Scientist: The target is a DUF1413 domain-containing protein, and the binder is an antibody Fv. I number each chain sequentially. These are the sequences.

Target: MADVNVLLTQALEEVRKINKDEIFLIKDLFKGYEWNRIPHKDRLLLGVLFIKYINDNDCVIKPIEKNTSKQQRYKKTSNNSARGIIKSNLMK
Starting design, heavy then light: VH: EVQLQESGPSLVKPSQTLSLTCSVTGDSISSRSWSWIRKFPGNKLEYMGYISSDGNTNYHPSLKSRISITRDTSKNQHYLQLSSVTTEDTATYYCANPSFNYWGEGTLVTVSA VL: DIVLTQSPATLSVTPGDSVSLSCRASQSVYIFLHWYQQKSHESPRLLIKYAYTLMSGIPSRFSGSGSGTDFTLSINSVETEDFGMYFCQQILDGSHTFGGGTKLEIK

A model of the two together, with the target as the first chain:
């Protein structure tokens, strides 16, 4: 069984590669075969934890309206922010 | 750089209301959530609550009946009020930003007859 | 309520020693845990956010590990400026509970 904390960390690192204004689903942050191996319960929990992390950090990632298949979408609204998801505060 | 500074009386009598101000520079309080935390004698920290960017509040359940956090965005200040204080409310009071990486210097409030 | 238990309560060491401080949560907080240092007469200083992310300006001798219920703050080769109190805080739910702290003191 995949450790959801490892999955969350992996997703957050992969988000750094998303460009400004790109829209994505959480599954897009994984290879297709990696995503398919994740049990459904863990996919749901990962979604909950991801949105919490995004909201807690005032991140450049914003949840947006679900697609027609009712999947939660996200948009990266800027690049290389001091408020970036994984960046420590580099400004002194 | 964000800077926070607590101010208010250092001595409050039992049954009165403790009132403190957090003054913020380097960021707008209307764009972020801002927190109050206190440290009791004996090095115990307690999270008290926050006021969000839209003015909504969230309070620790043990304080909910006595606490009020408000703000004045024109002065870039937010305020803590704690009613019906007892000597058990003696503590150093801090305000902090949403990421908890900027804290005020803290202000010691003693509740004593 | 989520309770954080820090151990040991006091840790006496000589500069140069490497140490580990424990924080145990009463239920899983996943990676939603912060570590702070507080020296006498100072405000808390955020060292590590989200279990393992070192804050800018914090020396690399500090590191965090763990997830779920068991978390460790490690200091590789303690320096004299490292003595003081260390707190963990969960930020999973709105109570934002702190641990009771570990005092790191000179032997």
């Amino acid at each position: 069984m995949a450790d959801v904390n490892v999955l969350l960390t992996q997703a957050l690192e992969e988000v750094r590669k998303i460009n400004k204004d790109e829209i994505f689903l959480i599954k897009d942050l994984f290879k297709g075969y990696e995503w398919n191996r994740i049990p459904h319960k863990d996919r749901l929990l990962l979604g909950v934890l991801f949105i919490k992390y995004i909201n807690d950090n005032d991140c450049v990632i914003k949840p947006i309206e679900k697609n027609t298949s009712k999947q939660q979408r996200y948009k990266k609204t800027s690049n290389n922010s001091a408020r970036g998801i994984i960046k420590s505060n580099l400004m002194k | 750089e964000v800077q926070l500074q607590e101010s208010g009386p250092s001595l409050v009598k039992p049954s009165q209301t403790l009132s403190l101000t957090c003054s913020v520079t380097g960021d707008s309080i209307s764009s972020r959530s801002w927190s109050w935390i206190r440290k009791f004698p004996g090095n115990k920290l307690e999270y008290m609550g926050y006021i969000s960017s839209d003015g909504n509040t969230n309070y620790h359940p043990s304080l909910k009946s006595r606490i009020s956090i408000t703000r004045d965005t024109s002065k870039n200040q937010h305020y803590l009020q704690l009613s019906s204080v007892t000597t058990e409310d003696t503590a150093t009071y801090y305000c902090a930003n949403p990421s908890f990486n900027y804290w005020g210097e803290g202000t010691l409030v003693t509740v004593s007859a | 309520d989520i309770v954080l238990t820090q151990s040991p309560a006091t840790l006496s060491v000589t500069p140069g020693d490497s140490v580990s401080l424990s924080c145990r949560a009463s239920q899983s907080v996943y990676i939603f845990l912060h570590w702070y240092q507080q020296k006498s007469h100072e405000s808390p200083r955020l060292l590590i956010k989200y279990a393992y992310t070192l804050m800018s300006g914090i020396p690399s001798r500090f590191s965090g590990s763990g997830s779920g219920t068991d978390f460790t703050l490690s200091i590789n080769s303690v320096e004299t400026e490292d003595f003081g109190m260390y707190f963990c805080q969960q930020i999973l739910d709105g109570s934002h509970t702190f641990g009771g702290g570990t005092k790191l003191e000179i032997k």

How does the starting design sit?

Colleague: Mostly on its light chain. Y30, I31 and F32 cover a greasy helical patch of the target around V4, L8, L45 and L49. Light Y50 rests on Y53 and hydrogen-bonds to N57, while I91 and L92 hold K52 through their backbones. The heavy chain adds little beyond R32, which forms a salt bridge with D58 but lies near the like-charged R83. All of this is modelled: the structures and binding effects we discuss are computed, and none has been measured.

Scientist: Take heavy P98R/light I91T. How is the predicted favourability of binding affected?

Colleague: Heavy P98 has no steady contact, and light I91 gives K52 a backbone hydrogen bond. Predicted favourability is essentially unaffected, so the running best stays. R98 does gain a salt bridge with D56 and a hydrogen bond to N55's backbone, and T91 keeps the K52 bond. The pose shifts too, and the contacts don't explain why the gains bring no net benefit.

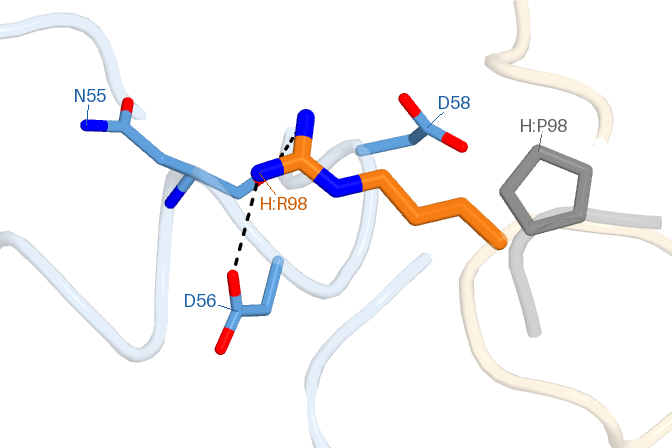
Heavy P98R, with the old side chain in gray, the new one in orange, and target residues N55, D56 and D58 in blue. These views use one predicted model apiece and draw its polar contacts as dashes; some don't hold up in repeat predictions, and the text doesn't count them.

Scientist: What's the predicted outcome of light Y30R/F32W?

Colleague: Y30 touches V4, N5, L45 and L49; F32 touches L8, L49, K52 and Y53. The prediction is a large reduction, and the edits are dropped. The model can't place either new side chain reliably. Arginine's charge probably suits that greasy patch poorly, though the pair doesn't separate its effect from tryptophan's.

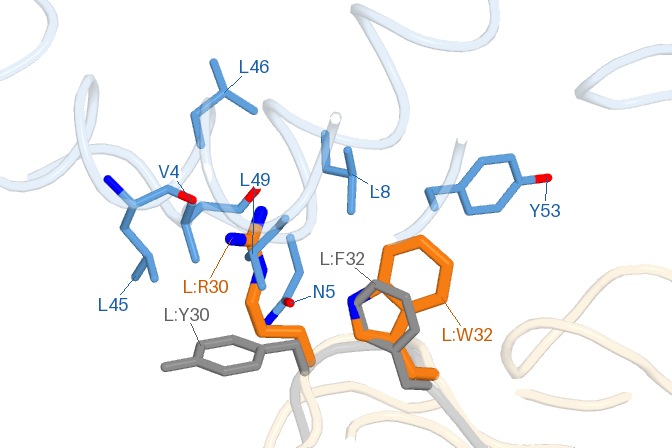
Light F32W and Y30R laid onto the earlier design's pose, near V4, N5, L8, L45, L46, L49 and Y53.

Scientist: After light I31M/I91T, is the binder expected to bind more or less avidly?

Colleague: I31 sits against N5 and L8, and I91 has its backbone bond to K52. Apparently neither; predicted binding looks unchanged, and the running best stands. M31 keeps both neighbours and adds a backbone hydrogen bond to N5, while T91 holds K52 as before. Methionine is also greasy, which probably lets it replace isoleucine here.

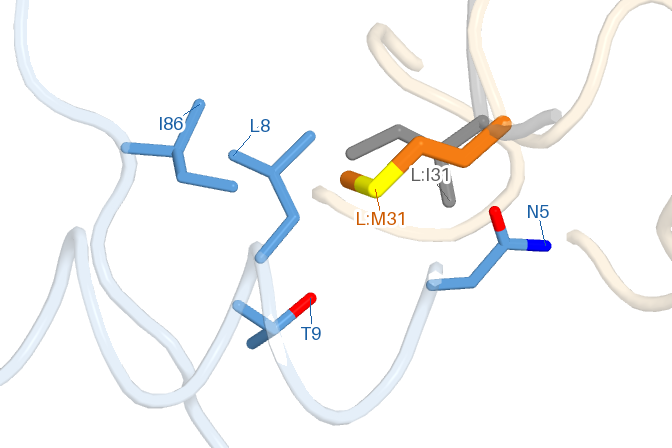
Light I31M beside target residues N5, L8, T9 and I86.

Scientist: Would the light I31M/A51I variant be likely to gain or lose affinity?

Colleague: I31 has the contacts I just gave, and A51 has none that are steady. It is predicted to gain affinity, so both edits carry forward. M31 again adds its backbone bond to N5, I51 only grazes N5, and light Y50 now reaches I86. Extra greasy surface may help, but the contacts don't show which edit matters more.

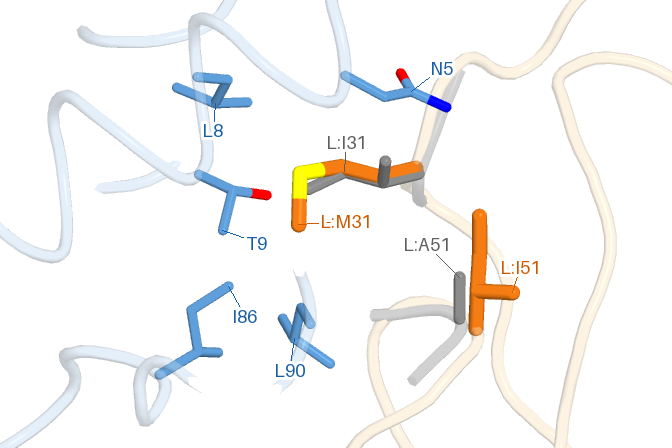
Light I31M and A51I, with target residues N5, L8, T9, I86 and L90.

Scientist: True or false: the light Y30L/Y50P variant would outperform the running best.

Colleague: Y30 covers V4, L45 and L49, with a backbone bond to N5. Y50 touches Y53, N57 and I86 and hydrogen-bonds to N57. False; it is predicted to underperform badly, and the running best stays. Neither replacement has a dependable position. Both edits remove an aromatic ring, a likely cost, but their shares can't be told apart.

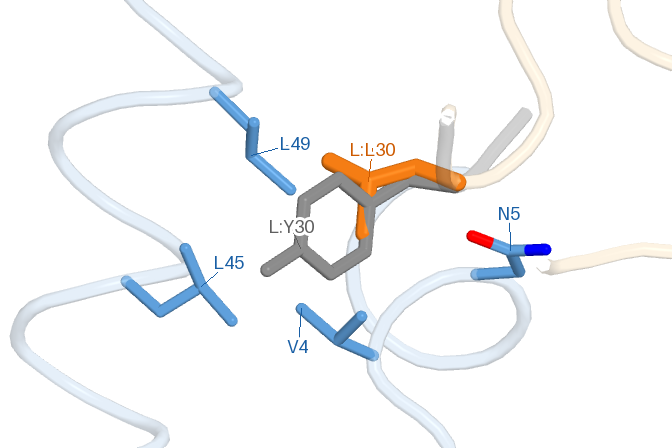
Light Y30L laid onto the earlier design's pose, near V4, N5, L45 and L49.

Scientist: How does light F32I/T53N change the predicted favourability?

Colleague: F32 lies on L8, L49, K52 and Y53, while T53 just grazes I86. Favourability is predicted to drop sharply, so neither edit is kept. The model gives no trustworthy placement for I32 or N53. Isoleucine lacks the aromatic ring that covered those four residues, which may be the main loss, though T53N could contribute.

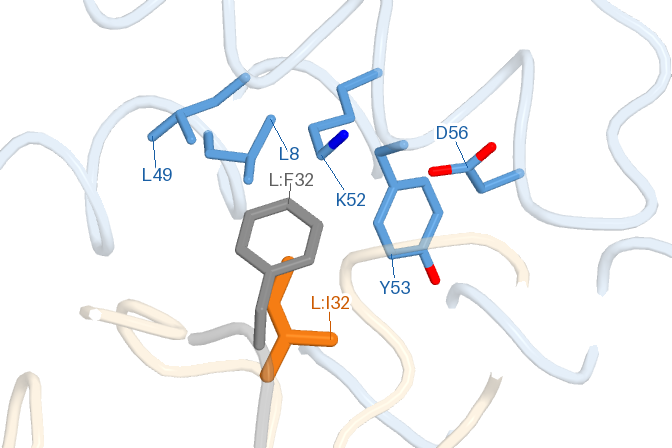
Light F32I, with target residues L8, L49, K52, Y53 and D56.

Scientist: And light Y50F/L92R: what's the binding outcome?

Colleague: Y50 has its contacts with Y53, N57 and I86 plus the N57 hydrogen bond; L92 rests on K52 and bonds to it through its backbone. A severe reduction is predicted, and the running best is unchanged. Neither new residue is placed with confidence. Phenylalanine has no hydroxyl to bond with N57, a plausible part of the loss, but L92R may matter as much.

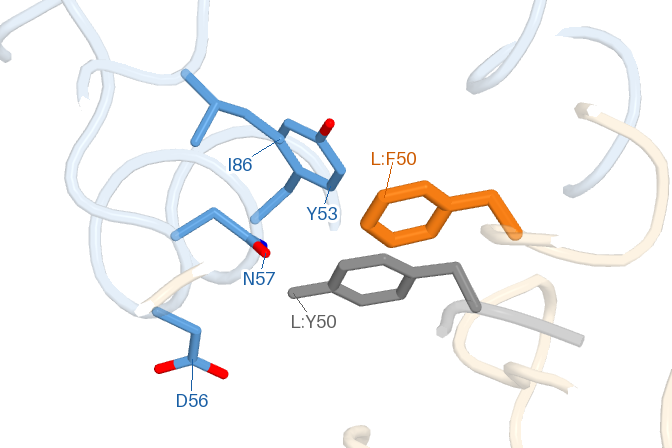
Light Y50F near target residues Y53, D56, N57 and I86.

Scientist: After light Y30I/Y52F, would it bind more or less avidly?

Colleague: Y30 covers V4, L45 and L49, and Y52 rests on L90. Much less avidly, by prediction; both edits are discarded. I30 keeps only L49, F52 has no steady contact, and the pose shifts. Heavy Y102 picks up N89, evidently without compensating. Isoleucine is smaller than tyrosine and probably covers less of the patch, though Y52F is not ruled out.

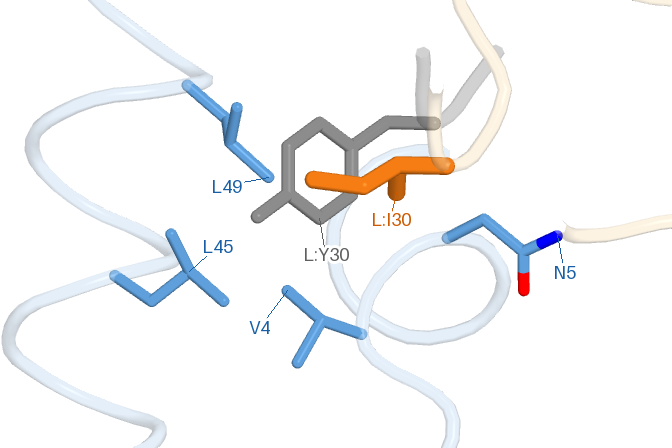
Light Y30I, with target residues V4, N5, L45 and L49.

Scientist: Assess heavy S53I/P98R: likely to gain or lose affinity?

Colleague: S53 has no steady contact, and P98 only brushes D56. It is likely to gain affinity, according to the prediction, and both edits carry forward. I53 now rests on D58. R98 forms a salt bridge with D56 and bonds to N55's backbone, while heavy S31 and S33 gain bonds to R83 and D58. The R32 salt bridge with D58 is lost. Arginine's positive charge suits acidic D56, but P98R brought no clear gain in its earlier pairing, so the credit stays shared.

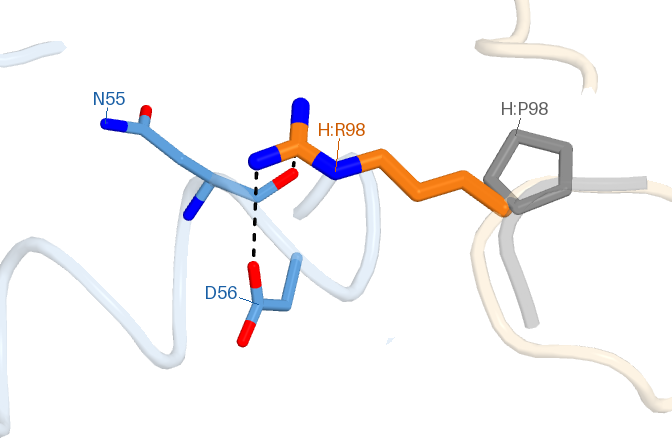
Heavy P98R beside target residues N55 and D56.

Scientist: True or false: heavy S31D/light I91E would beat the new running best.

Colleague: Heavy S31 bonds to R83, and light I91 to K52, both through their backbones. False; it is predicted to underperform, so the running best holds. Both backbone bonds survive, but E91 puts a negative charge near D56. That repulsion is a likely cost, although S31D isn't tested separately.

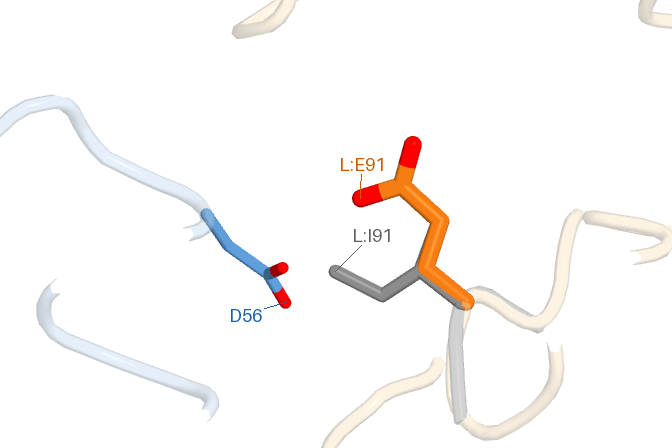
Light I91E, with target residue D56.

Scientist: How does light Y30H/L92Y affect predicted favourability?

Colleague: Y30 covers V4, L45 and L49; L92 rests on K52 and holds it by a backbone bond. Favourability is predicted to go down, and neither edit is kept. H30 loses V4, while Y92 keeps the backbone bond but not the side-chain contact. Histidine is more polar than tyrosine and may suit the greasy patch less, but L92Y could share the blame.

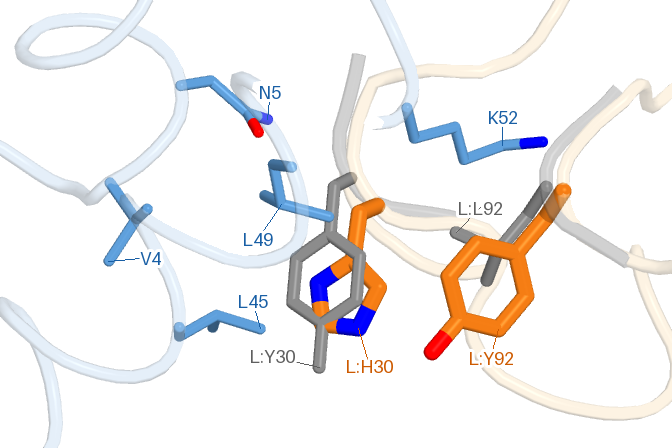
Light Y30H and L92Y near V4, N5, L45, L49 and K52.

Scientist: What's the predicted outcome of light K49Y/Y50W?

Colleague: K49 hydrogen-bonds to N57, as does Y50, which also touches Y53 and I86. A large reduction is predicted; the running best stays. Y49 moves onto I86, W50 keeps only Y53, and both N57 bonds vanish. Tryptophan's bulk may fit poorly at 50, but the pair leaves that unproven.

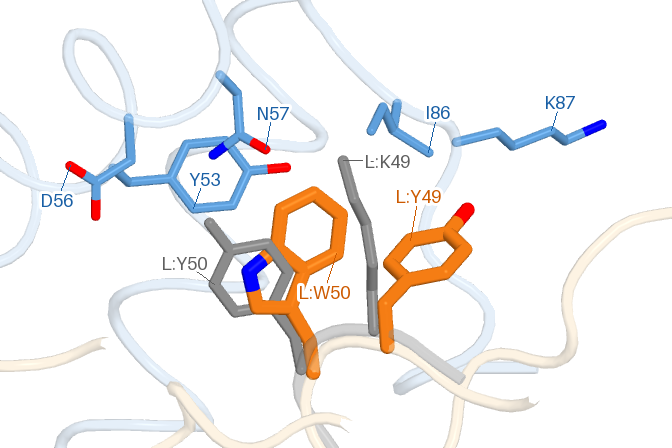
Light Y50W and K49Y, with target residues Y53, D56, N57, I86 and K87.

Scientist: With heavy D27Y/light Y30P, more avid or less?

Colleague: Heavy D27 has no steady contact; light Y30 has its usual V4, L45 and L49. Less avid, the prediction says, so both edits are dropped. Y27 skims R83, and P30 merely grazes N5. Proline is small and has no aromatic ring, which probably uncovers the patch.

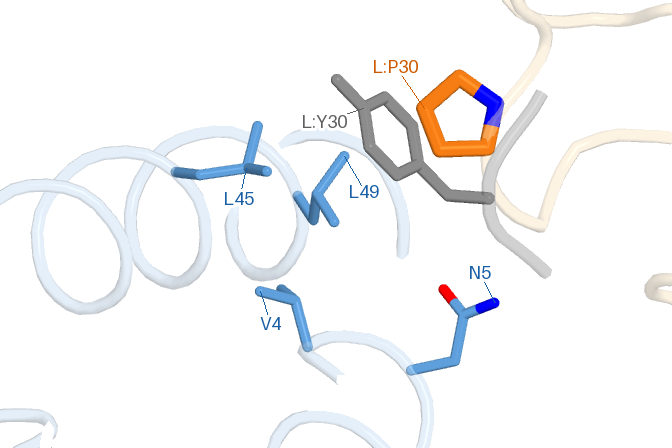
Light Y30P beside target residues V4, N5, L45 and L49.

Scientist: Is light Y52S/T53V likely to gain or lose affinity?

Colleague: Y52 lightly touches N89 and L90, and T53 rests on I86. Likely neither; predicted affinity holds, and the running best is retained. S52 still brushes L90, and V53 stays on I86. Valine is close to threonine in size, which fits the lack of change.

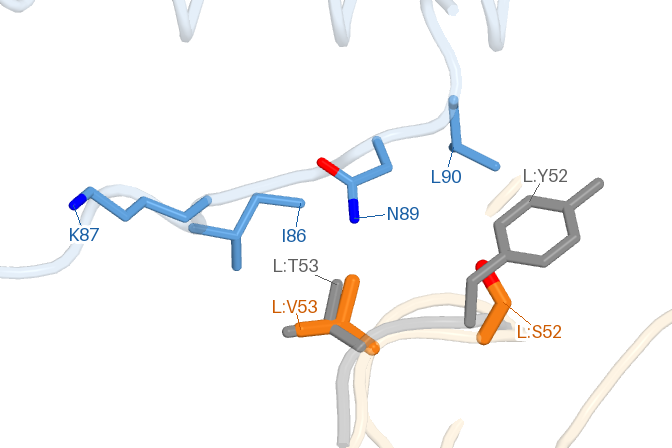
Light T53V and Y52S, with target residues I86, K87, N89 and L90.

Scientist: True or false: light Y30H/I91T would outperform the running best.

Colleague: Y30 covers V4, L45 and L49, and I91 has its backbone bond to K52. False; it is expected to underperform, and the running best remains. H30 again loses V4, while T91 keeps its bond. I91T sat in two earlier ties, so suspicion falls on histidine, perhaps for its polarity.

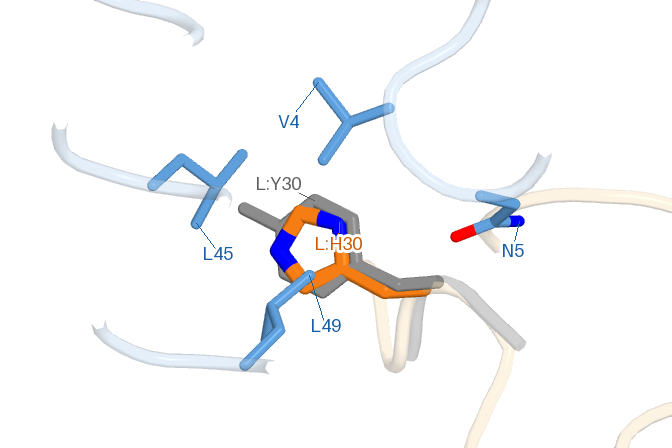
Light Y30H near target residues V4, N5, L45 and L49.

Scientist: And heavy D27Y/light K49S: how does predicted favourability move?

Colleague: D27 has no steady contact, and K49 hydrogen-bonds to N57. It is unaffected, as far as the prediction can tell, so the running best stays. Y27 skims R83 and S49 grazes I86. The K49 bond to N57 and heavy S31's bond to R83 are lost, while heavy R32 settles against D58 and R83. Those changes may offset one another.

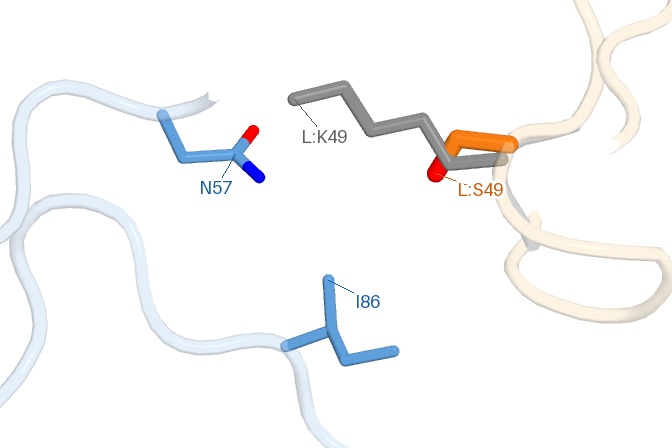
Light K49S, with target residues N57 and I86.

Scientist: So which design is best overall?

Colleague: The one carrying heavy S53I/P98R and light I31M/A51I, predicted to be far better than the start.

Final design, heavy then light: VH: EVQLQESGPSLVKPSQTLSLTCSVTGDSISSRSWSWIRKFPGNKLEYMGYISIDGNTNYHPSLKSRISITRDTSKNQHYLQLSSVTTEDTATYYCANRSFNYWGEGTLVTVSA VL: DIVLTQSPATLSVTPGDSVSLSCRASQSVYMFLHWYQQKSHESPRLLIKYIYTLMSGIPSRFSGSGSGTDFTLSINSVETEDFGMYFCQQILDGSHTFGGGTKLEIK

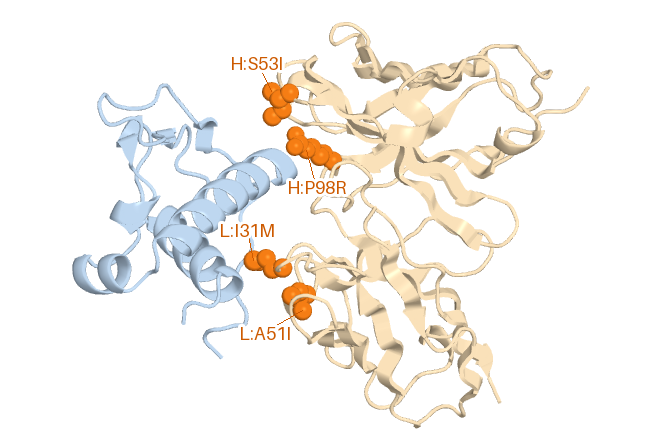
The whole final complex, with the target pale blue, the binder pale orange, and side chains that differ from the start as orange spheres.

Scientist: What does this target want from a binder?

Colleague: The predictions favor aromatic cover from the light chain. Tyrosine at 30 suits V4, L45 and L49; arginine, leucine, isoleucine, histidine and proline all appear in losing pairs. Phenylalanine at 32 suits L8, L49 and K52, and both tryptophan and isoleucine coincide with large losses. Tyrosine at 50 offers a ring plus a bond to N57; proline, phenylalanine and tryptophan all accompany large losses. Every one of those edits had a partner, so the evidence is strong only as a pattern.

Scientist: And elsewhere?

Colleague: Keep leucine at light 92 against K52, since arginine and tyrosine there both sit in losing pairs. Greasy methionine at light 31 and isoleucine at light 51 are favored together. On the heavy chain, isoleucine at 53 beside D58 and arginine at 98 facing D56 are also favored as a pair. Avoid adding negative charge near D56, with the caution that I91E was never tested alone. Light 49, 52 and 53 and heavy 27 look more forgiving, but only for some substitutions.